# Fitting a nanobody to a bacterial DUF2203 protein

How do you cover a greasy surface without burying the charges around it? This site on a bacterial DUF2203 family protein sets methionine, leucines and aromatic rings among lysines and glutamates, which are costly to strip of water.

The target sequence: MGKKYFTVDEVNELIPQLDHHFRKMLLHKKEMSKTTVRLRKLGVEPQLLEAAPPSGAPNVQELHRQLQNHYFSFKQNLLAIERTGGEIKDLELGRVDFPSLEDGREGRLTWQLGVTEAAYRHPLSEEGQSLPFEKAKIRRVG

The starting nanobody: DVQLQESGGGLVQAGGSLRLSCAASGSILAFFNLGWWRQAPGKEREFVARINLLGEITLADSVKGRFTISIDSAENTLALQMNRLKPEDTAVYYCFARGLREYWGQGTQVTVSS

Here is the predicted structure of the unmutated complex.
Amino acid sequence: MGKKYFTVDEVNELIPQLDHHFRKMLLHKKEMSKTTVRLRKLGVEPQLLEAAPPSGAPNVQELHRQLQNHYFSFKQNLLAIERTGGEIKDLELGRVDFPSLEDGREGRLTWQLGVTEAAYRHPLSEEGQSLPFEKAKIRRVG
Amino acid sequence: DVQLQESGGGLVQAGGSLRLSCAASGSILAFFNLGWWRQAPGKEREFVARINLLGEITLADSVKGRFTISIDSAENTLALQMNRLKPEDTAVYYCFARGLREYWGQGTQVTVSS
């Protein structure tokens, strides 16, 4: 029943996969937005997870299929990040936190989209700011 | 299997404010629609507010200008800030999440005294 805590090295090894999945999430979110605009231009309010109206034109039905597919892809990439043990804390800025121990106390290692290494966050700063409090250093000898 | 739990309800005087929170057992960012509904005694459940994954917000006319819905991804919670409360806002407030399935919280009581 033990909780997994991550080291800097473990999180840094995950960064390529975190970066890949996060960028796919943002791509599909952008495509969902475009698809909802197109539906609204046709006078249709988008409603995810509902069947297309039985009398809908083929282009409306196709746009609903596209919306649902982009949502599914978004969710699969979100779940892929969470299966690493990371917790997505900011979707717009691209922040993922991992449980860690610092001096025997619970803390967090934070990865930010576009950054090449994780940084420790102080445990008392839970407000979602994407600033490193202390920079974890990877030792050359390991 | 997702569980939603509301908190922050209580008794407040008219004109006051309350902030409701809804915690989820899974990532709240995984849902396309998140929202709040309410039910007063003897009435049907009615819509209050919704926010979607794209950040688009819909508010019931009766709460526009008074209520604000937001997602706190750092805390993994959905929030409803309720200002300038009226006795008519008295109800059980339910958190709602919809993705491939829909999920409801068990509700939190808000009572606004005159």

All structures and outcomes here are computed, with no binding measurements behind them. Numbering is sequential along each chain, without an antibody scheme. Each variant alters the running best, initially the starting nanobody, and only improvements carry forward.

## CDR2, CDR3 and the helical face

Binder Leu54 rests against target Met32, Ser33 and Thr36, while binder Gly99 grazes target Tyr71. Is it true, as a colleague thinks, that L54Q with G99N binds more poorly? Yes, predicted binding is far weaker. No reliable pose emerges, so the cost of replacing a greasy contact with an amide is only a possible explanation.

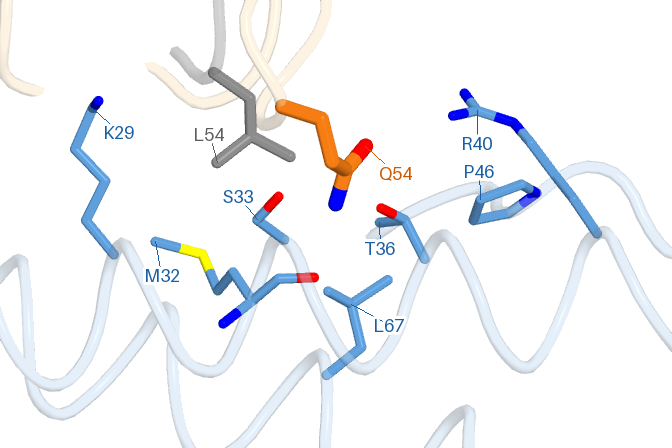
L54Q overlaid on the earlier pose near target Met32, Ser33 and Thr36, with the old side chain gray, the new orange and target residues blue. Each close-up shows one of several predicted models, with close polar atoms joined by dashes; some don't hold up in repeat predictions, and the text doesn't count them.

Binder Leu53 nestles among target Met32, Tyr71 and Phe74, and binder Leu100 also meets that tyrosine. True or false: L53S with L100E weakens binding? True, and by a wide predicted margin. The binder finds no convincing placement, perhaps because serine is too small and polar for that hydrophobic cluster.

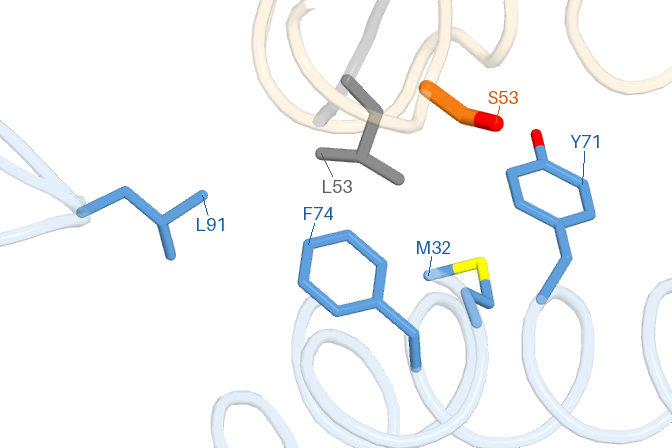
L53S overlaid on the earlier pose, among target Met32, Tyr71 and Phe74.

## CDR1 between helix and strand

Binder Ser27 hydrogen-bonds to target Glu82, and binder Phe31 brushes target Tyr71. S27R with F31V: good idea or bad? Bad; computed binding drops sharply. Arginine forms a salt bridge with target Glu82 and valine still brushes the tyrosine, so the contacts do not explain the loss.

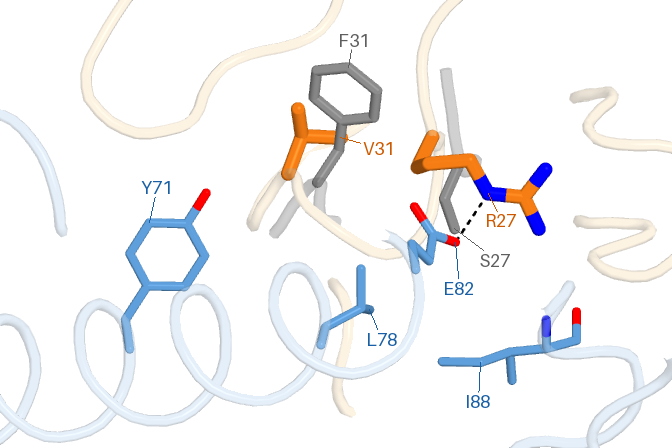
S27R and F31V with target Tyr71 and Glu82.

Binder Leu29 touches target Ile88, and the backbone of binder Ala30 hydrogen-bonds to target Tyr71. Would binding be better or worse after L29F with A30Q? Better, by prediction, and both carry forward. Phenylalanine spans target Ile88 and Leu91, while glutamine keeps the backbone bond. Binder Ser27 now meets target Leu78 and bonds to Glu82 through its own backbone instead. Broader hydrophobic coverage plausibly helps, though neither substitution is isolated.

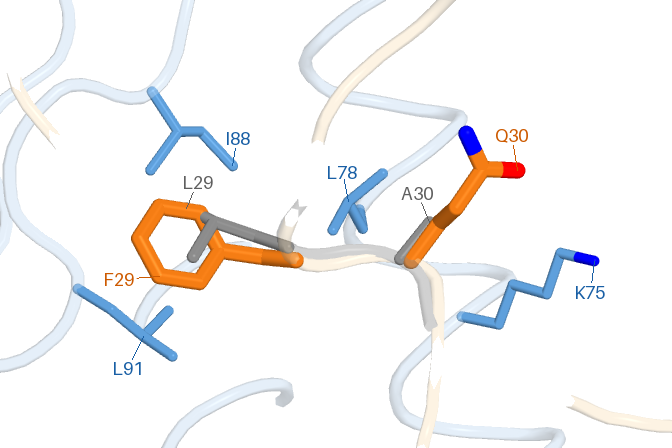
L29F and A30Q with target Lys75, Ile88 and Leu91.

## Around the target's aromatic residues

Binder Leu54 contacts target Met32, Ser33 and Thr36; binder Leu100 leans on target Tyr71. Should we believe a colleague who expects L54V with L100Y to bind more poorly? Yes, modelled binding is much weaker. Valine misses target Thr36, the new tyrosine lies against target Phe72 and Lys75, and binder Ser27 loses its contacts. That distant loss suggests the binder shifts.

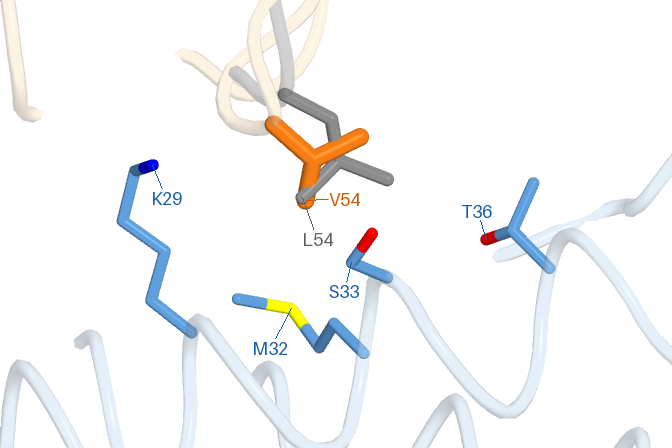
L54V beside target Met32, Ser33 and Thr36.

Binder Gly99 skims target Leu48 and Tyr71, and binder Leu100 rests on the latter. True or false: G99S with L100E makes a weaker binder? False; predicted binding strengthens, making this the running best. Serine settles against target Tyr71 and glutamate grazes target Phe72, although binder Leu54 leaves target Thr36. An acid may suit the neighbourhood of target Lys75. Tolerance of L100E here also points toward L53S as the earlier problem.

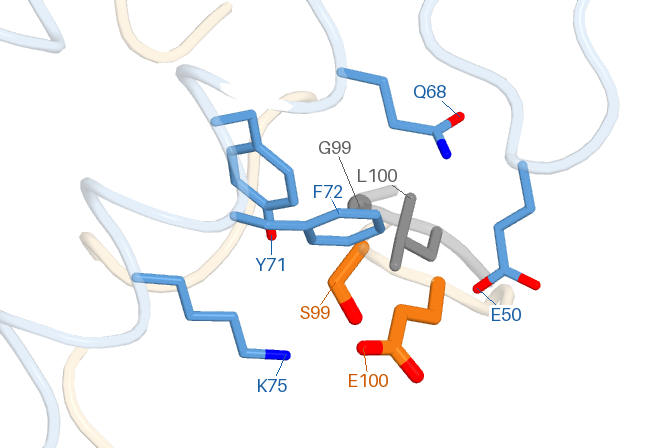
G99S and L100E with target Tyr71, Phe72 and Lys75.

Binder Phe29 covers target Ile88 and Leu91; binder Gln30 bonds to target Tyr71 and touches Lys75. Is reverting them, through F29L and Q30A, a good idea? No, expected affinity falls. Alanine keeps glutamine's contacts, but leucine misses target Leu91, suggesting that the ring's reach matters.

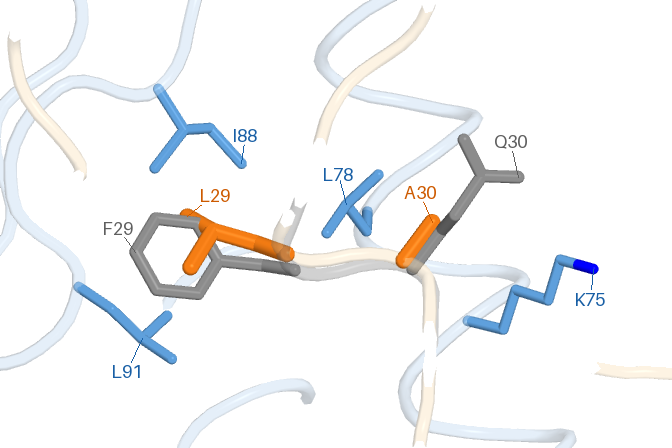
F29L and Q30A with target Lys75, Ile88 and Leu91.

Binder Phe32 lies among target Met32, Leu48 and Tyr71, while binder Glu100 grazes target Phe72. Better or worse after F32P with E100P? Worse, the prediction says. Binder Pro32 trades target Met32 for Leu49, which binder Pro100 only brushes. Other contacts form, but apparently cannot offset the lost packing or proline's backbone constraints.

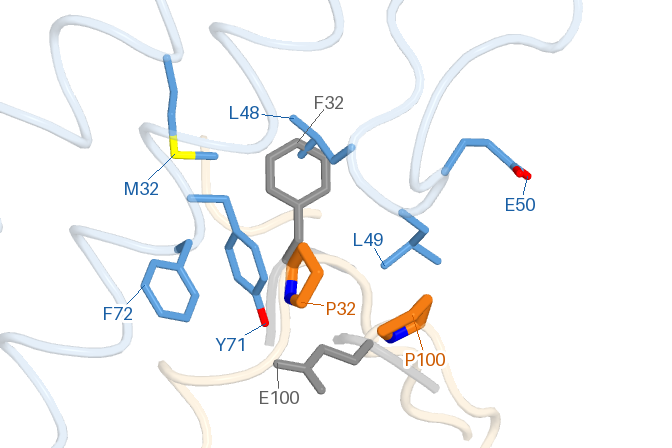
F32P and E100P with target Met32, Leu49 and Phe72.

## CDR1 and CDR2 across the site

Binder Gln30 meets target Tyr71 and Lys75, and binder Leu53 sits among target Met32, Tyr71 and Phe74. Does Q30H with L53D bind more poorly, as a colleague suspects? Yes, far more poorly in the computation. No trustworthy pose remains; burying aspartate's charge among nonpolar groups is a likely cost.

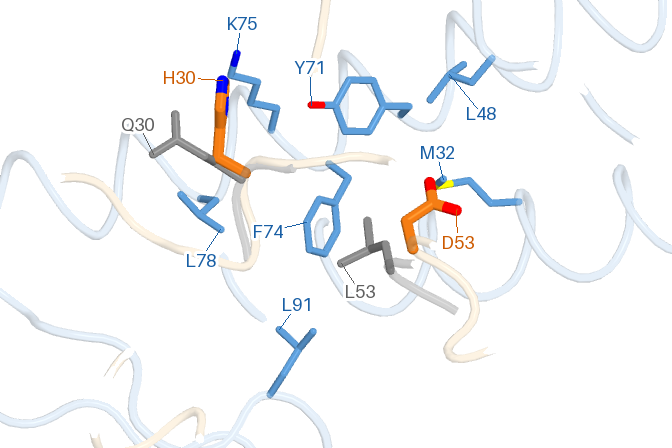
Q30H and L53D overlaid on the earlier pose, near target Met32, Tyr71, Phe74 and Lys75.

Binder Gln30 again starts against target Tyr71 and Lys75, with binder Leu54 on target Met32. True or false: Q30R with L54T weakens binding? True, as modelled. Arginine keeps the backbone bond but leaves target Lys75, while threonine touches target Met32 and Ser33. Charge repulsion or a less greasy contact may outweigh a new salt bridge from binder Arg50 to target Glu45.

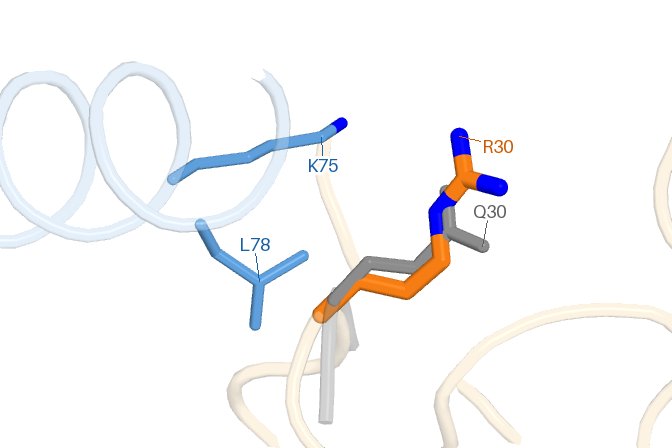
Q30R beside target Lys75 and Leu78.

Binder Phe29 spans target Ile88 and Leu91, and binder Glu100 skims target Phe72. F29L with E100P: good move or bad? Bad; predicted binding declines. Leucine again misses target Leu91, and proline finds no lasting partner. Both substitutions appear in earlier losses, so either could contribute.

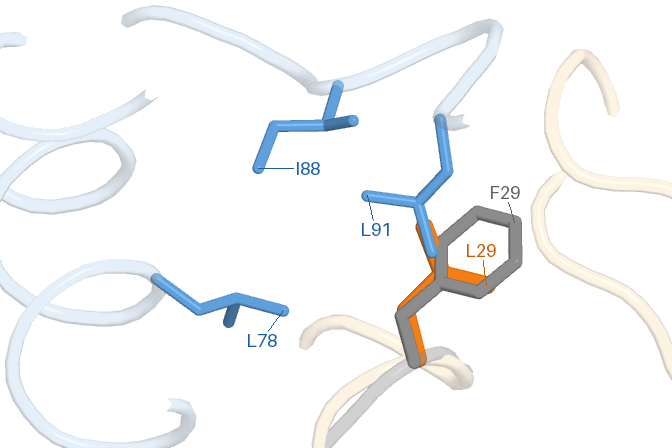
F29L with target Leu78, Ile88 and Leu91.

Binder Leu54 touches target Met32, and binder Ser99 touches target Tyr71. Would L54W with S99W bind better or worse? Much worse, by computation. Binder Trp54 spreads over target Lys29, Met32, Ser33 and Thr36, and binder Trp99 retains the tyrosine contact. The contacts leave this unexplained, though such bulky rings may fit awkwardly.

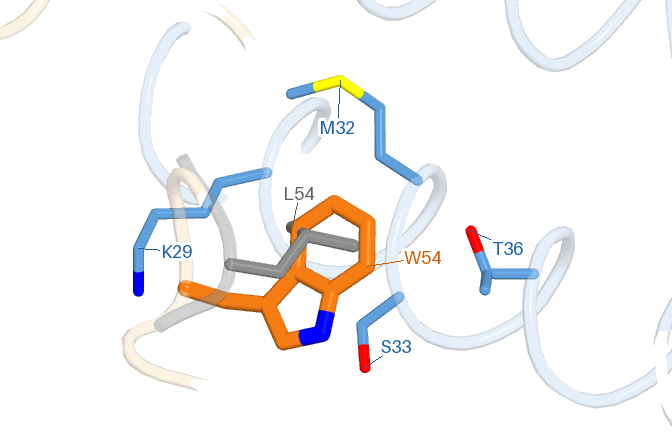
L54W with target Lys29, Met32, Ser33 and Thr36.

Binder Phe31 brushes target Tyr71, while binder Leu53 engages target Met32, Tyr71 and Phe74. A colleague expects poorer binding from F31L with L53Y; do you agree? The prediction does, and the drop is large. Binder Leu31 makes no stable contact. The new tyrosine keeps target Met32 but abandons the aromatics for target Leu48 and a hydrogen bond to Thr36. Binder Phe32 and Leu54 both lose target Met32, suggesting that the ring displaces its neighbours.

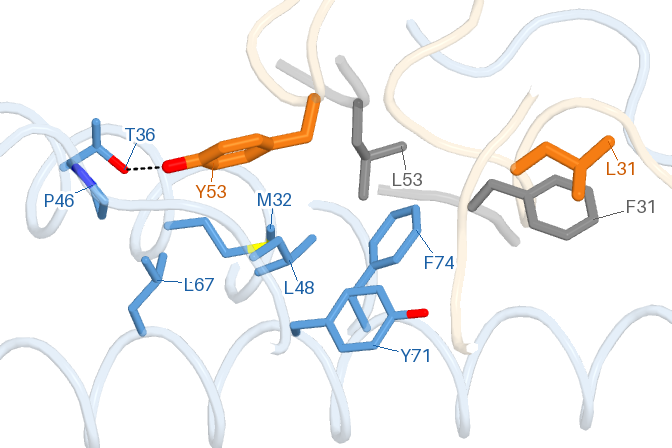
F31L and L53Y with target Met32, Thr36, Leu48 and Tyr71.

Binder Phe31 lightly touches target Tyr71, and binder Leu54 rests on target Met32. True or false: F31Y with L54F weakens binding? False; predicted binding hardly shifts, and the running best stays. Binder Tyr31 remains peripheral, while binder Phe54 covers target Lys29, Met32 and Ser33. Binder Leu53 loses target Tyr71, so gains and losses may cancel.

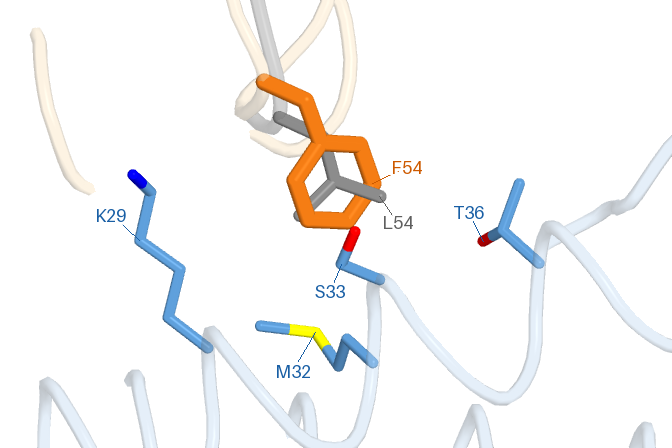
L54F with target Lys29, Met32 and Ser33.

With binder Phe31 skimming target Tyr71 and binder Leu53 against target Met32, Tyr71 and Phe74, is F31Y with L53I a good idea? No, modelled affinity drops. Binder Tyr31 still only skims, and isoleucine keeps target Met32 and Phe74 but misses Tyr71. Since the previous variant tolerates F31Y, isoleucine's different branching is the likelier cause.

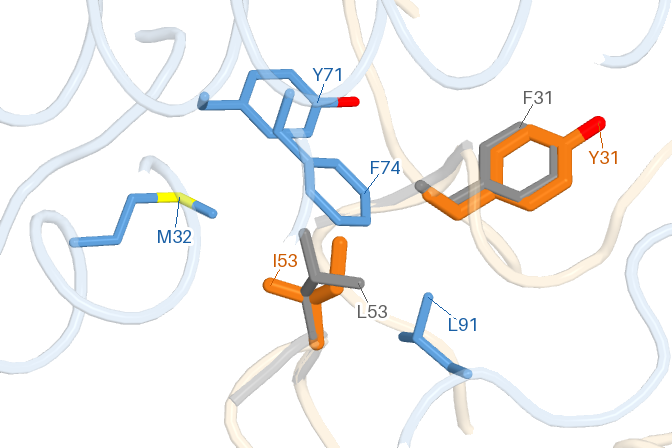
F31Y and L53I with target Met32, Tyr71 and Phe74.

Binder Gln30 contacts target Tyr71 and Lys75, and binder Phe31 grazes that tyrosine. Better or worse after Q30M with F31I? Far worse, by prediction, with no dependable pose to inspect. Valine, leucine and isoleucine at binder position 31 all accompany large losses, so a ring there may support the loop's shape.

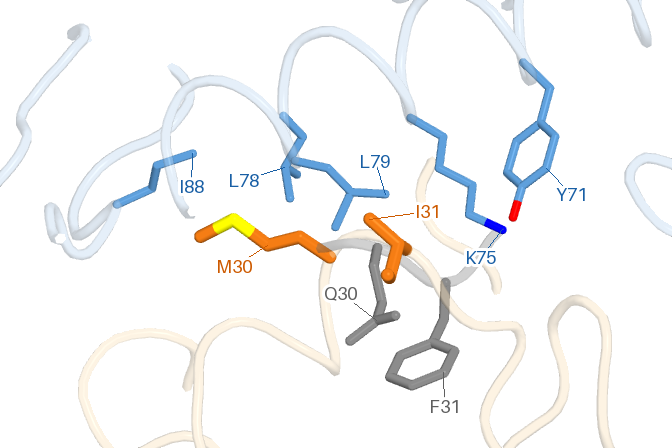
Q30M and F31I near target Tyr71, Lys75 and Leu78.

The backbone of binder Ser27 bonds to target Glu82, and binder Leu54 meets target Met32. Is a colleague justified in expecting S27D with L54T to bind more poorly? Yes, computed binding falls steeply, and the binder cannot be placed reliably. Aspartate may repel target Glu82, compounding any cost of threonine.

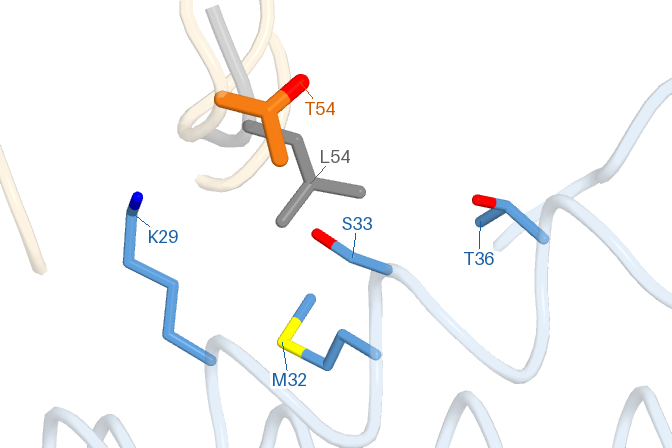
L54T overlaid on the earlier pose, near target Met32, Ser33 and Thr36.

Binder Phe32 contacts target Met32, Leu48 and Tyr71, while binder Asn33 has no steady target partner. True or false: F32I with N33I makes a weaker binder? False; it is predicted to bind more strongly, and both substitutions stay. Binder Ile32 adds target Leu49 while, unlike proline, keeping Met32. Binder Ile33 and Asn52 meet target Leu48, and binder Arg98 reaches target Leu49. Together, the substitutions probably bury these loop leucines better.

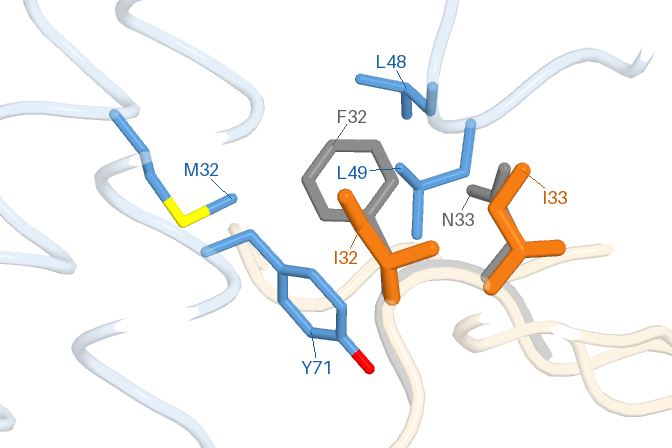
F32I and N33I with target Met32, Leu48, Leu49 and Tyr71.

## The whole interface

The overall best carries L29F, A30Q, F32I, N33I, G99S and L100E. It is predicted to bind far better than the start, with a confidently modelled interface.

Its sequence: DVQLQESGGGLVQAGGSLRLSCAASGSIFQFIILGWWRQAPGKEREFVARINLLGEITLADSVKGRFTISIDSAENTLALQMNRLKPEDTAVYYCFARSEREYWGQGTQVTVSS

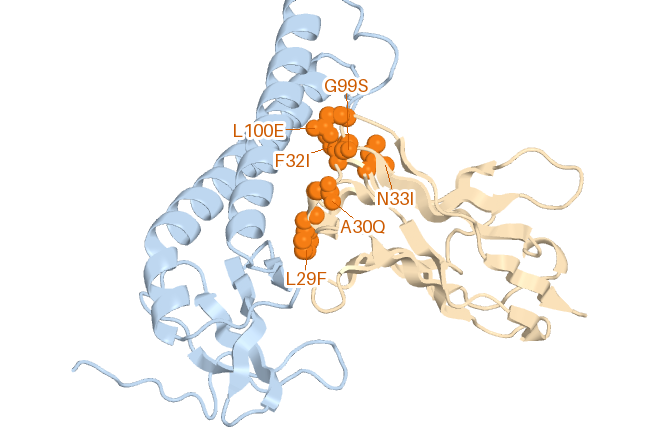
The final complex, with the target pale blue, the binder pale orange and side chains that differ from the start as orange spheres.

So what does this target want? The predictions favor a closely fitted hydrophobic centre: binder Leu53 among target Met32, Tyr71 and Phe74, with leucine or perhaps phenylalanine at binder position 54. On the flanks, they favor binder Phe29 across target Ile88 and Leu91, and binder Ile32 and Ile33 against the target loop bearing Leu48.

Polar contacts complete the modelled rim. Binder Glu56 and Glu100 form salt bridges with target Arg40 and Lys75, respectively. Hydrogen bonds join binder Ser27 to target Glu82, binder Gln30 to target Tyr71, binder Arg98 to target Leu48, and the binder's framework Ser73 and Ala74 to target Lys89.

Because substitutions come in pairs, individual preferences remain inferences. Still, the predictions favor keeping an aromatic ring at binder position 31, and avoiding polar or reshaped side chains at 53, small, polar or very bulky ones at 54, charges at 27, and proline at 32 or 100.